# Fitting a nanobody to an HPt domain-containing protein

The starting design is a nanobody modelled against a mostly helical surface of its target, an HPt domain-containing protein from unclassified Gemmatimonadota.

Target sequence: MVSDDRLEALMRELRAQYLGDADARVAELWSDMARVEAGEREALDELRRRFHKLAGSGGSYGLDDVTTYSREGERAAKRLLDAGAPPDDAAFAELTTHVRHVADAFAAAKNADPGRLTEG

Starting nanobody: QVQLVQSGGGLVQAGGSLRLSCAASVRSSSLILIGWYRQAPGKQRELVADIFKLGTTIYADSGKGRFTISRDNAKNTVYLQMNRLKPEDTAVYYCHAIVFSRTYKDAWGQGTQVTVSS

Modelled complex:
């Protein structure tokens, strides 16, 4: 039998690990954005897949904003893939906005957990 | 280590203009994006403008129509032209870059004060 206190502690630990990986996940999104700007063939679908994974996971760790913004990014990337053409400037800016919102959501969540700061 | 060397800024009357500059120690080809954030006293740091490697620009709503980001690839320098400045634009402005060569890096300049008096 798991007490409510032990379950809360486990969830805090899992959330901290998820947040500890956030910088790498955000870096991957930005790397894909640079490849999308350069016109690399696989980049847009890879970006869509990364957004999909983040949308599926954020809510499990209490990061609803990560889920919301990632779902928006996934939808935008899918529309562009379905259209079969490289994004124009407006579409590129829309994708960038979704990446930035995901990055900001992770940063906000890290600031809200001040007892867990990652060293270097 | 990536270094971002900022210049520009200072005190200006409302309605005036300033140009901020940020010179990067890495070649433009290594920059995924570069731009500016700003932070007013007691507030969170917020995006002002970005420019991507191939020239795509993004502006936050707060400066849209008044601010223009541009760059000179030969000098590895980005500029923020700020027109029709308002007291609400008073903040420390930070150059920010996302750099990828062998590894991914997030780099910040030292900040420059912009003060807009009424």
């Amino acid at each position: 039998m798991v007490s409510d206190d032990r379950l809360e502690a486990l969830m805090r630990e899992l959330r901290a690990q998820y947040l500890g990986d956030a910088d790498a996940r955000v870096a991957e999104l930005w790397s894909d954005m640079a490849r999308v700007e350069a016109g690399e063939r696989e980049a847009l679908d890879e970006l869509r897949r990364r957004f999909h994974k983040l949308a599926g996971s954020g809510g499990s760790y209490g990061l609803d904003d990560v889920t919301t913004y990632s779902r928006e990014g996934e939808r935008a990337a899918k529309r562009l893939l379905d259209a079969g053409a490289p994004p124009d400037d407006a579409a590129f800016a829309e994708l960038t906005t979704h990446v930035r919102h995901v990055a900001d959501a992770f940063a906000a969540a890290k600031n809200a957990d001040p007892g867990r700061l990652t060293e270097g | 280590q990536v270094q971002l060397v900022q210049s520009g800024g200072g005190l200006v009357q409302a309605g005036g203009s300033l140009r901020l500059s940020c010179a990067a120690s890495v070649r433009s080809s290594s920059l995924i994006l570069i731009g500016w954030y700003r932070q007013a006293p007691g507030k969170q740091r917020e995006l002002v403008a970005d420019i991507f490697k191939l020239g795509t620009t993004i502006y936050a709503d707060s400066g849209k129509g008044r601010f223009t980001i541009s760059r000179d690839n030969a000098k590895n320098t980005v500029y923020l032209q700020m027109n029709r400045l308002k007291p609400e634009d008073t903040a420390v402005y930070y150059c920010h870059a996302i750099v990828f060569s062998r590894t991914y890096k997030d780099a910040w300049g030292q900040g420059t004060q912009v003060t807009v008096s009424s």

Residues are numbered sequentially along each chain, without an antibody numbering scheme. In the binder's CDR2 loop, F52 lies among target W30, E37, F92 and T96, while I58 rests on target A93 and T96. Binder T56 and the backbone of L54 and G55 hydrogen-bond to target E37. Binder I32 and L33 in CDR1 and I98 in CDR3 gather around target W30. Binder Y104 meets target A27, and framework residue L47 meets target R100.

All structures and effects on binding here are computed, not measured, and reflect how a structure prediction model judges the interface. Each step mutates the binder and is compared with the reference, the best design so far.

## Step 1: F to V at position 52

What happens when this CDR2 ring becomes a small, branched side chain?

Result: The mutation is predicted to weaken binding greatly. F52 lies against target W30, E37, F92 and T96, whereas the valine variant cannot be placed reliably. Valine probably fits that space poorly.

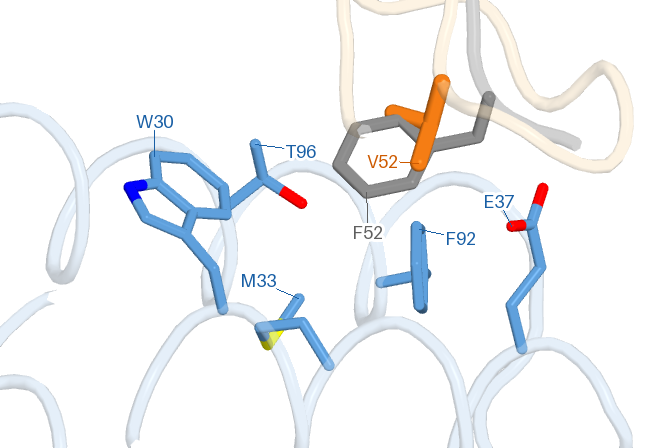
F to V at position 52, with the old side chain gray, the new one orange and target W30, M33, E37, F92 and T96 blue. In every panel, a dashed line is a polar contact in that particular model; a bond that most other predictions lack is treated as absent in the text.

## Step 2: I to V at position 32, F to I at position 52, Y to P at position 104

How does the design respond to a smaller residue in each CDR?

Result: Predicted binding is far weaker. In the reference, I32 touches target W30 and A34, F52 sits between target W30 and F92, and Y104 meets target A27. The variant has no dependable placement, and the mutations' effects cannot be separated.

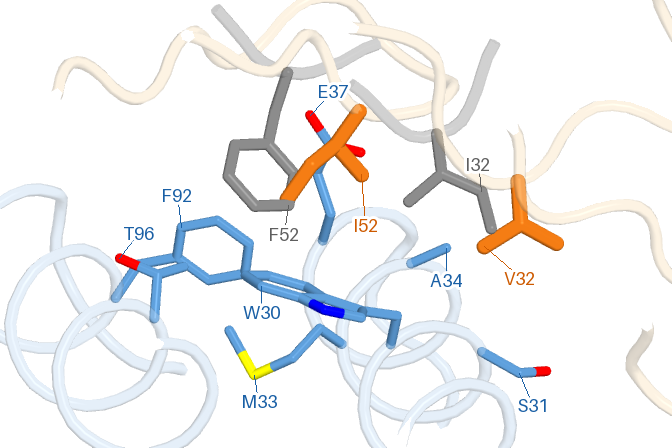
F to I at position 52 and I to V at position 32, with target W30, A34, E37 and F92.

## Step 3: F to L at position 52, L to G at position 54, Y to L at position 104

What if leucines replace two rings while position 54 loses its side chain?

Result: Together these are predicted to weaken binding sharply. The rings that meet target W30 and A27 are gone, as is the leucine against target E37 and A38. No trustworthy binding arrangement emerges to show which loss matters most.

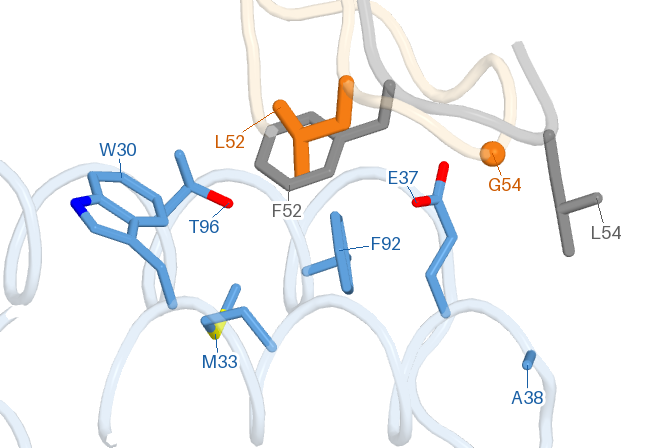
F to L at position 52 and L to G at position 54, with target W30, E37, A38 and F92.

## Step 4: K to I at position 53, T to E at position 56, I to L at position 58

How does a more negative CDR2 fare?

Result: A large weakening of binding is predicted. In the reference, K53 grazes target E37, T56 hydrogen-bonds to it, and I58 meets target A93 and T96. Target E37 and D89 might repel the new glutamate, but the variant's position is uncertain and the other mutations may contribute.

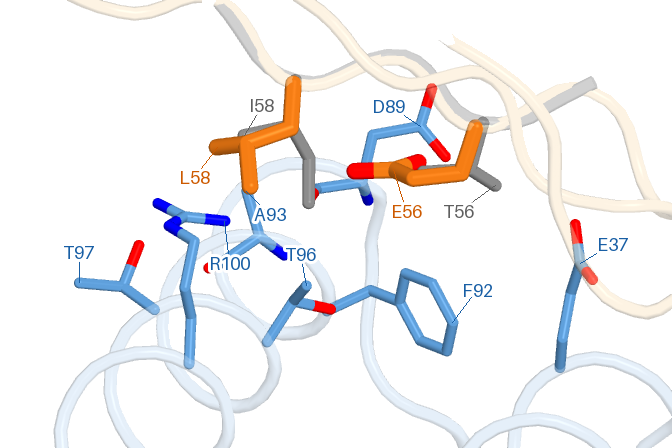
T to E at position 56 and I to L at position 58, overlaid on the reference pose near target E37, D89, A93 and T96.

## Step 5: Y to L at position 104

Can leucine stand in for this CDR3 tyrosine?

Result: Leucine is predicted to weaken binding. Y104 rests on target A27, and the variant cannot be docked with confidence. A broad ring may cover this helix better than a branched chain.

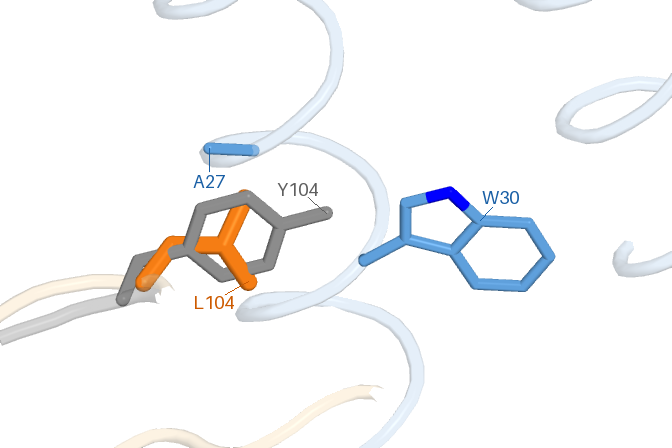
Y to L at position 104, overlaid on the reference pose beside target A27 and W30.

## Step 6: T to R at position 56

What does a long, positive side chain do in CDR2?

Result: Arginine is predicted to strengthen binding, and this design becomes the reference. T56 hydrogen-bonds to target E37 and touches F92. R56 lies against both, makes a backbone hydrogen bond with E37 and adds a salt bridge to target D89. Its reach and polar tip probably suit this acidic patch. Elsewhere, binder Y37 gains a hydrogen bond to target R100.

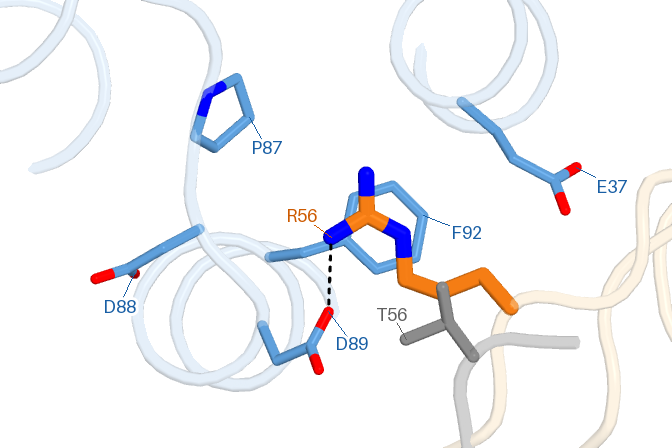
T to R at position 56, with target E37, D89 and F92.

## Step 7: F to V at position 100

Does it matter if this bulky CDR3 residue shrinks?

Result: The mutation is predicted to strengthen binding greatly and is carried forward. Binder F100 has no lasting target contact, whereas V100 settles against target A27. Binder F52 also gains contact with target M33, while I58 loses a contact with target F92. The smaller residue may let the binder seat more snugly.

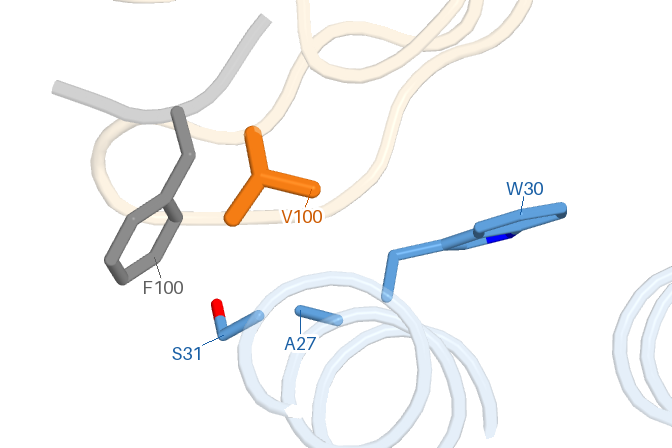
F to V at position 100, with target A27, W30 and S31.

## Step 8: K to G at position 53, R to G at position 102, T to I at position 103

What follows when two positive loop residues become glycines and a threonine turns nonpolar?

Result: The combination is predicted to strengthen binding, and all three mutations enter the reference. K53 by now makes a backbone hydrogen bond with target E37, which G53 only brushes. In CDR3, G102 grazes target A27 where R102 has no stable contact, and position 103 grazes A27 before and after. Binder I32 loses target A34. These contacts do not explain the gain.

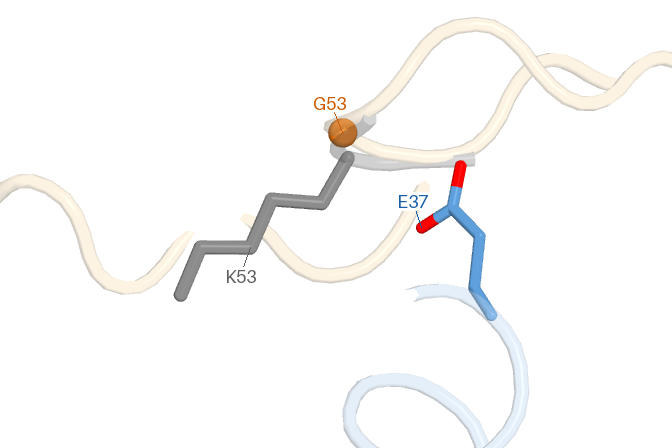
K to G at position 53, beside target E37.

## Step 9: F to Y at position 52, G to S at position 53, S to G at position 101

What is the effect of adding hydroxyls in CDR2 and removing one in CDR3?

Result: Predicted binding is about the same, so the reference stays. Y52 keeps contact with target M33, E37 and F92, loses W30 and hydrogen-bonds to T96. Position 53 still skims target E37, and position 101 remains unengaged. Binder I32 regains target A34, and R56 hydrogen-bonds to the backbone of target P87. Gains and losses may cancel.

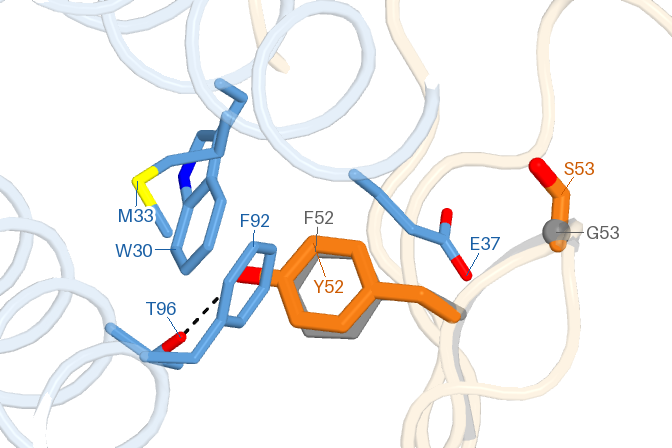
F to Y at position 52 and G to S at position 53, with target W30, E37, F92 and T96.

## Step 10: D to E at position 106

Does lengthening this acidic CDR3 residue change anything?

Result: Binding is predicted to be essentially unchanged, and the mutation is not kept. D106 has no persistent contact, while E106 approaches the like charge of target D104. New hydrogen bonds involving backbone, from binder G53 to target E37 and binder R56 to target D88, may offset any repulsion.

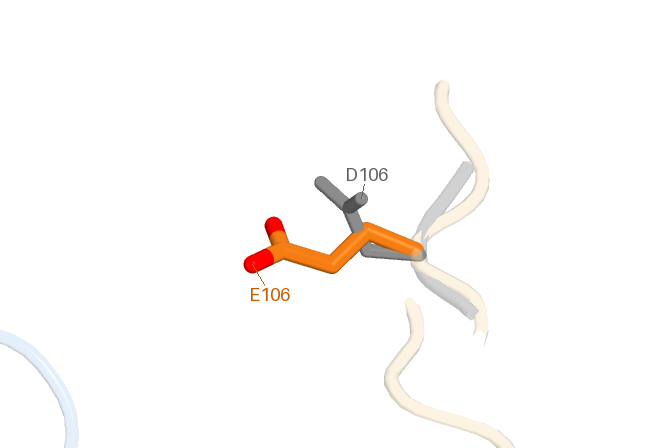
D to E at position 106, with no target residue near enough to be drawn.

## Step 11: R to Q at position 56

Does this position need its positive charge?

Result: Glutamine is predicted to leave binding about level, and the reference retains arginine. Q56 preserves the contacts with target E37 and F92 and replaces the salt bridge to D89 with a hydrogen bond. Reaching D89 thus seems more important than carrying a charge.

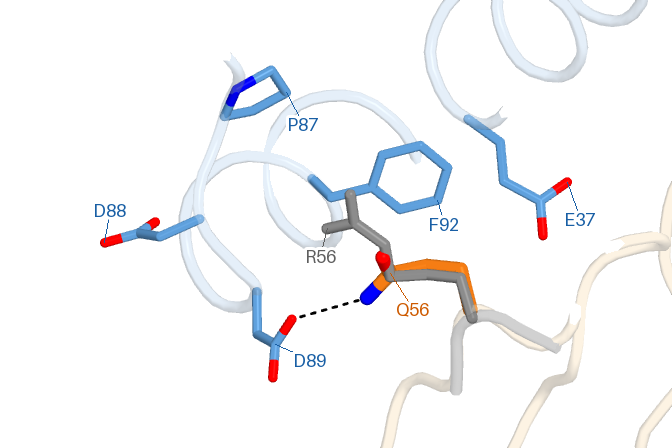
R to Q at position 56, with target E37, D89 and F92.

## Step 12: F to I at position 52, R to H at position 56, I to A at position 58

How does CDR2 behave with three shorter side chains?

Result: This set is predicted to weaken binding severely. It alters the ring beside target W30, the salt bridge to D89 and the cover over A93 and T96 all at once. The modelled complex is too uncertain to reveal new contacts, and no single mutation can be blamed.

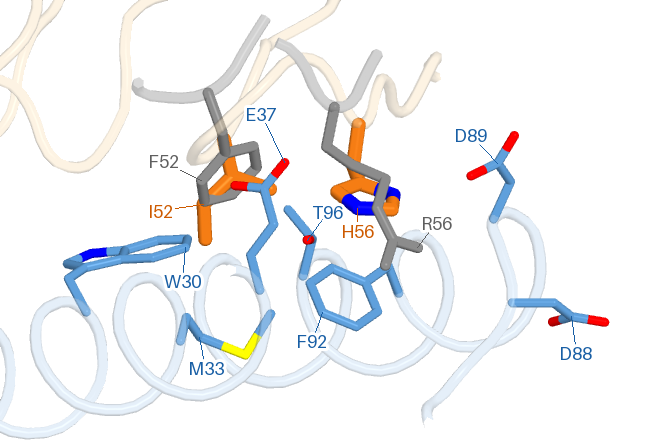
R to H at position 56 and F to I at position 52, with target W30, E37, D89 and F92.

## Step 13: R to N at position 56

Does asparagine behave like glutamine here?

Result: Asparagine is predicted to weaken binding. N56 retains arginine's contacts with target E37 and F92 but has no link to D89. One carbon shorter than glutamine, it probably cannot span the gap.

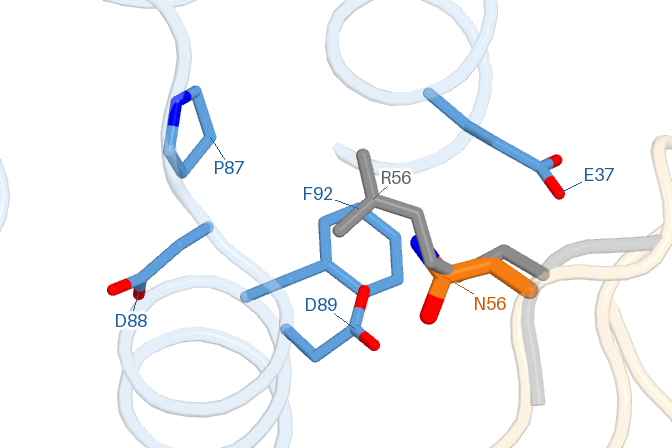
R to N at position 56, with target E37, D89 and F92.

## Step 14: I to Y at position 58

How does an aromatic ring sit at this end of CDR2?

Result: Weaker binding is predicted. I58 touches target A93 and T96, while Y58 keeps only A93, although binder I32 regains target A34. The ring appears to match this stretch of helix less well.

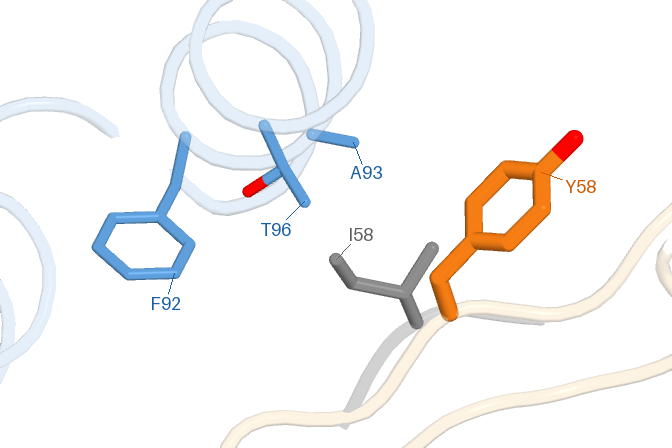
I to Y at position 58, with target F92, A93 and T96.

## Step 15: F to W at position 52

What does a larger ring do here?

Result: Tryptophan is predicted to weaken binding. It keeps all of phenylalanine's partners and adds target A34, which binder I32 also regains. The contacts alone do not explain the decline, though crowding is possible.

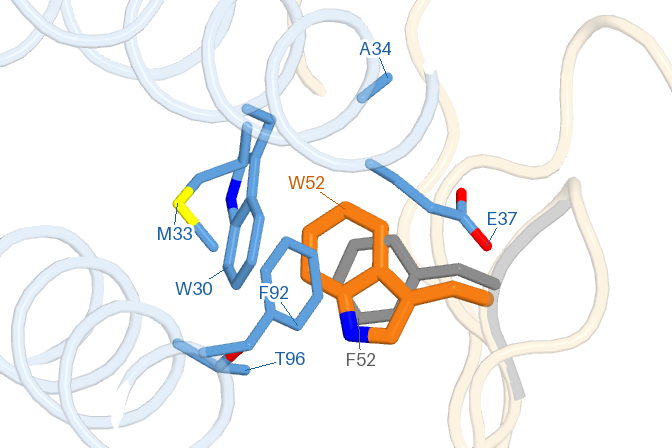
F to W at position 52, with target W30, M33, A34, E37, F92 and T96.

## Step 16: F to G at position 52

What if the side chain is removed altogether?

Result: The mutation is predicted to weaken binding. G52 only skims target E37, giving up W30, M33, F92 and T96. Binder G53 gains a backbone hydrogen bond with target E37, and R56 bonds to the backbone of target P87 and D88, but these apparently cannot replace the ring's packing.

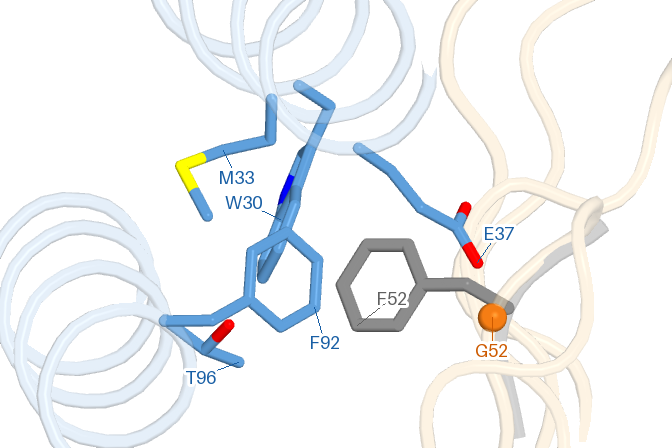
F to G at position 52, with target W30, M33, E37, F92 and T96.

## Step 17: I to L at position 58

Are these two isomers interchangeable?

Result: The swap is predicted to weaken binding. Both residues touch target A93 and T96, so the contacts offer no explanation. Isoleucine's branch near the backbone may give a closer fit.

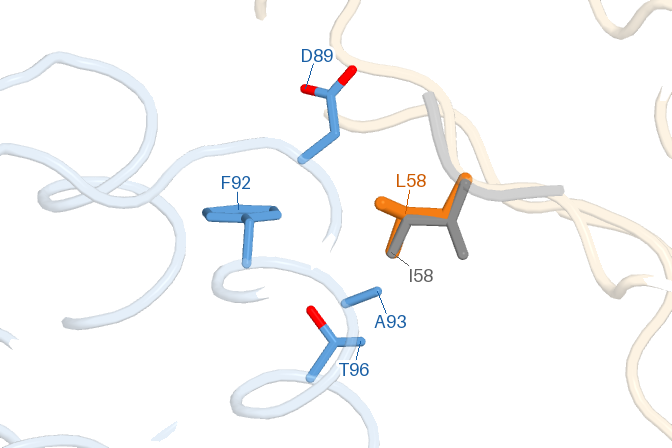
I to L at position 58, with target D89, F92, A93 and T96.

## Step 18: Y to F at position 104

What does this tyrosine's hydroxyl contribute?

Result: Predicted binding holds about steady without it, and tyrosine stays. In the reference, Y104 now lies across target D23, V26, A27 and W30. F104 keeps these, adding target A103 and a backbone-to-backbone hydrogen bond with D23, while binder R56 bonds to the backbone of target P87 and D88. The ring seems to be the important part.

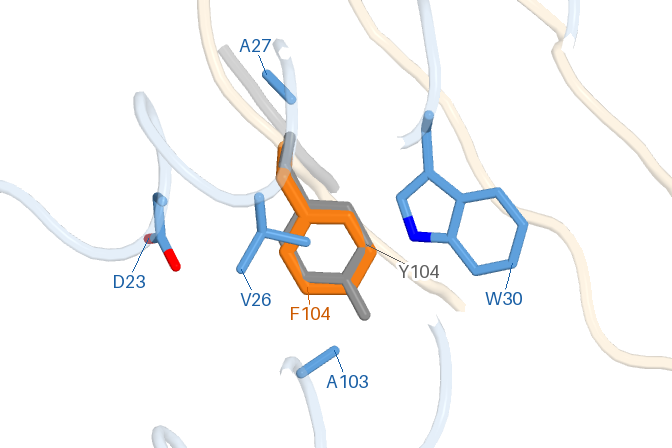
Y to F at position 104, with target D23, V26, A27, W30 and A103.

## Step 19: L to W at position 33, R to K at position 56, Y to F at position 104

How does a larger CDR1 residue combine with two conservative swaps?

Result: The combination is predicted to weaken binding greatly. In the reference, L33 and Y104 touch target W30 and R56 pairs with target D89, but the variant finds no reliable position. Since F104 alone is tolerated, suspicion falls on W33, K56 or their interplay with it.

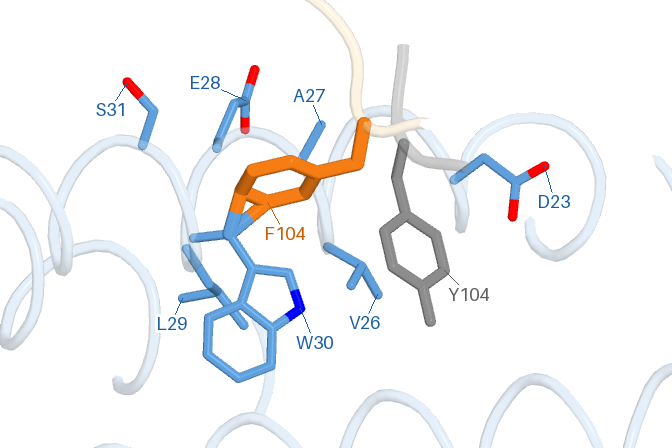
Y to F at position 104, with target D23, V26, A27 and W30.

## The final design

The best design is the one from step 8, predicted to bind far more strongly than the start. It carries K to G at position 53, T to R at position 56, F to V at position 100, R to G at position 102 and T to I at position 103.

Final sequence: QVQLVQSGGGLVQAGGSLRLSCAASVRSSSLILIGWYRQAPGKQRELVADIFGLGRTIYADSGKGRFTISRDNAKNTVYLQMNRLKPEDTAVYYCHAIVVSGIYKDAWGQGTQVTVSS

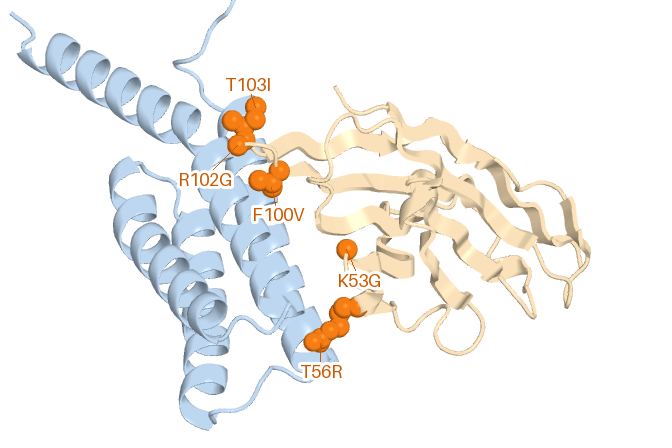
The whole final complex, with the target pale blue, the binder pale orange and side chains that differ from the start as orange spheres.

## What this target wants from a binder

The predictions favor well-fitted nonpolar side chains on the target's helices. At binder position 52, phenylalanine suits the space among target W30, M33, E37, F92 and T96, and tyrosine is tolerated in the one combination tried. Position 58 favors isoleucine over target A93 and T96. Near target A27, the preference is for compact valine at position 100 and tyrosine or phenylalanine at position 104. Binder I32, L33 and I98 also cover target W30, though none is tested alone.

Polar contacts border this patch. The CDR2 backbone hydrogen-bonds to target E37, and binder Y37 and D50 engage target R100. Position 56 favors a long hydrogen-bond donor, arginine or glutamine, that reaches target D89. Binder G53, G102 and I103 are supported only as a group.

The predictions argue against valine, glycine or tryptophan at position 52, asparagine at 56, leucine or tyrosine at 58, phenylalanine at 100 and leucine at 104. On this surface, they appear to reward shape and reach more than added bulk.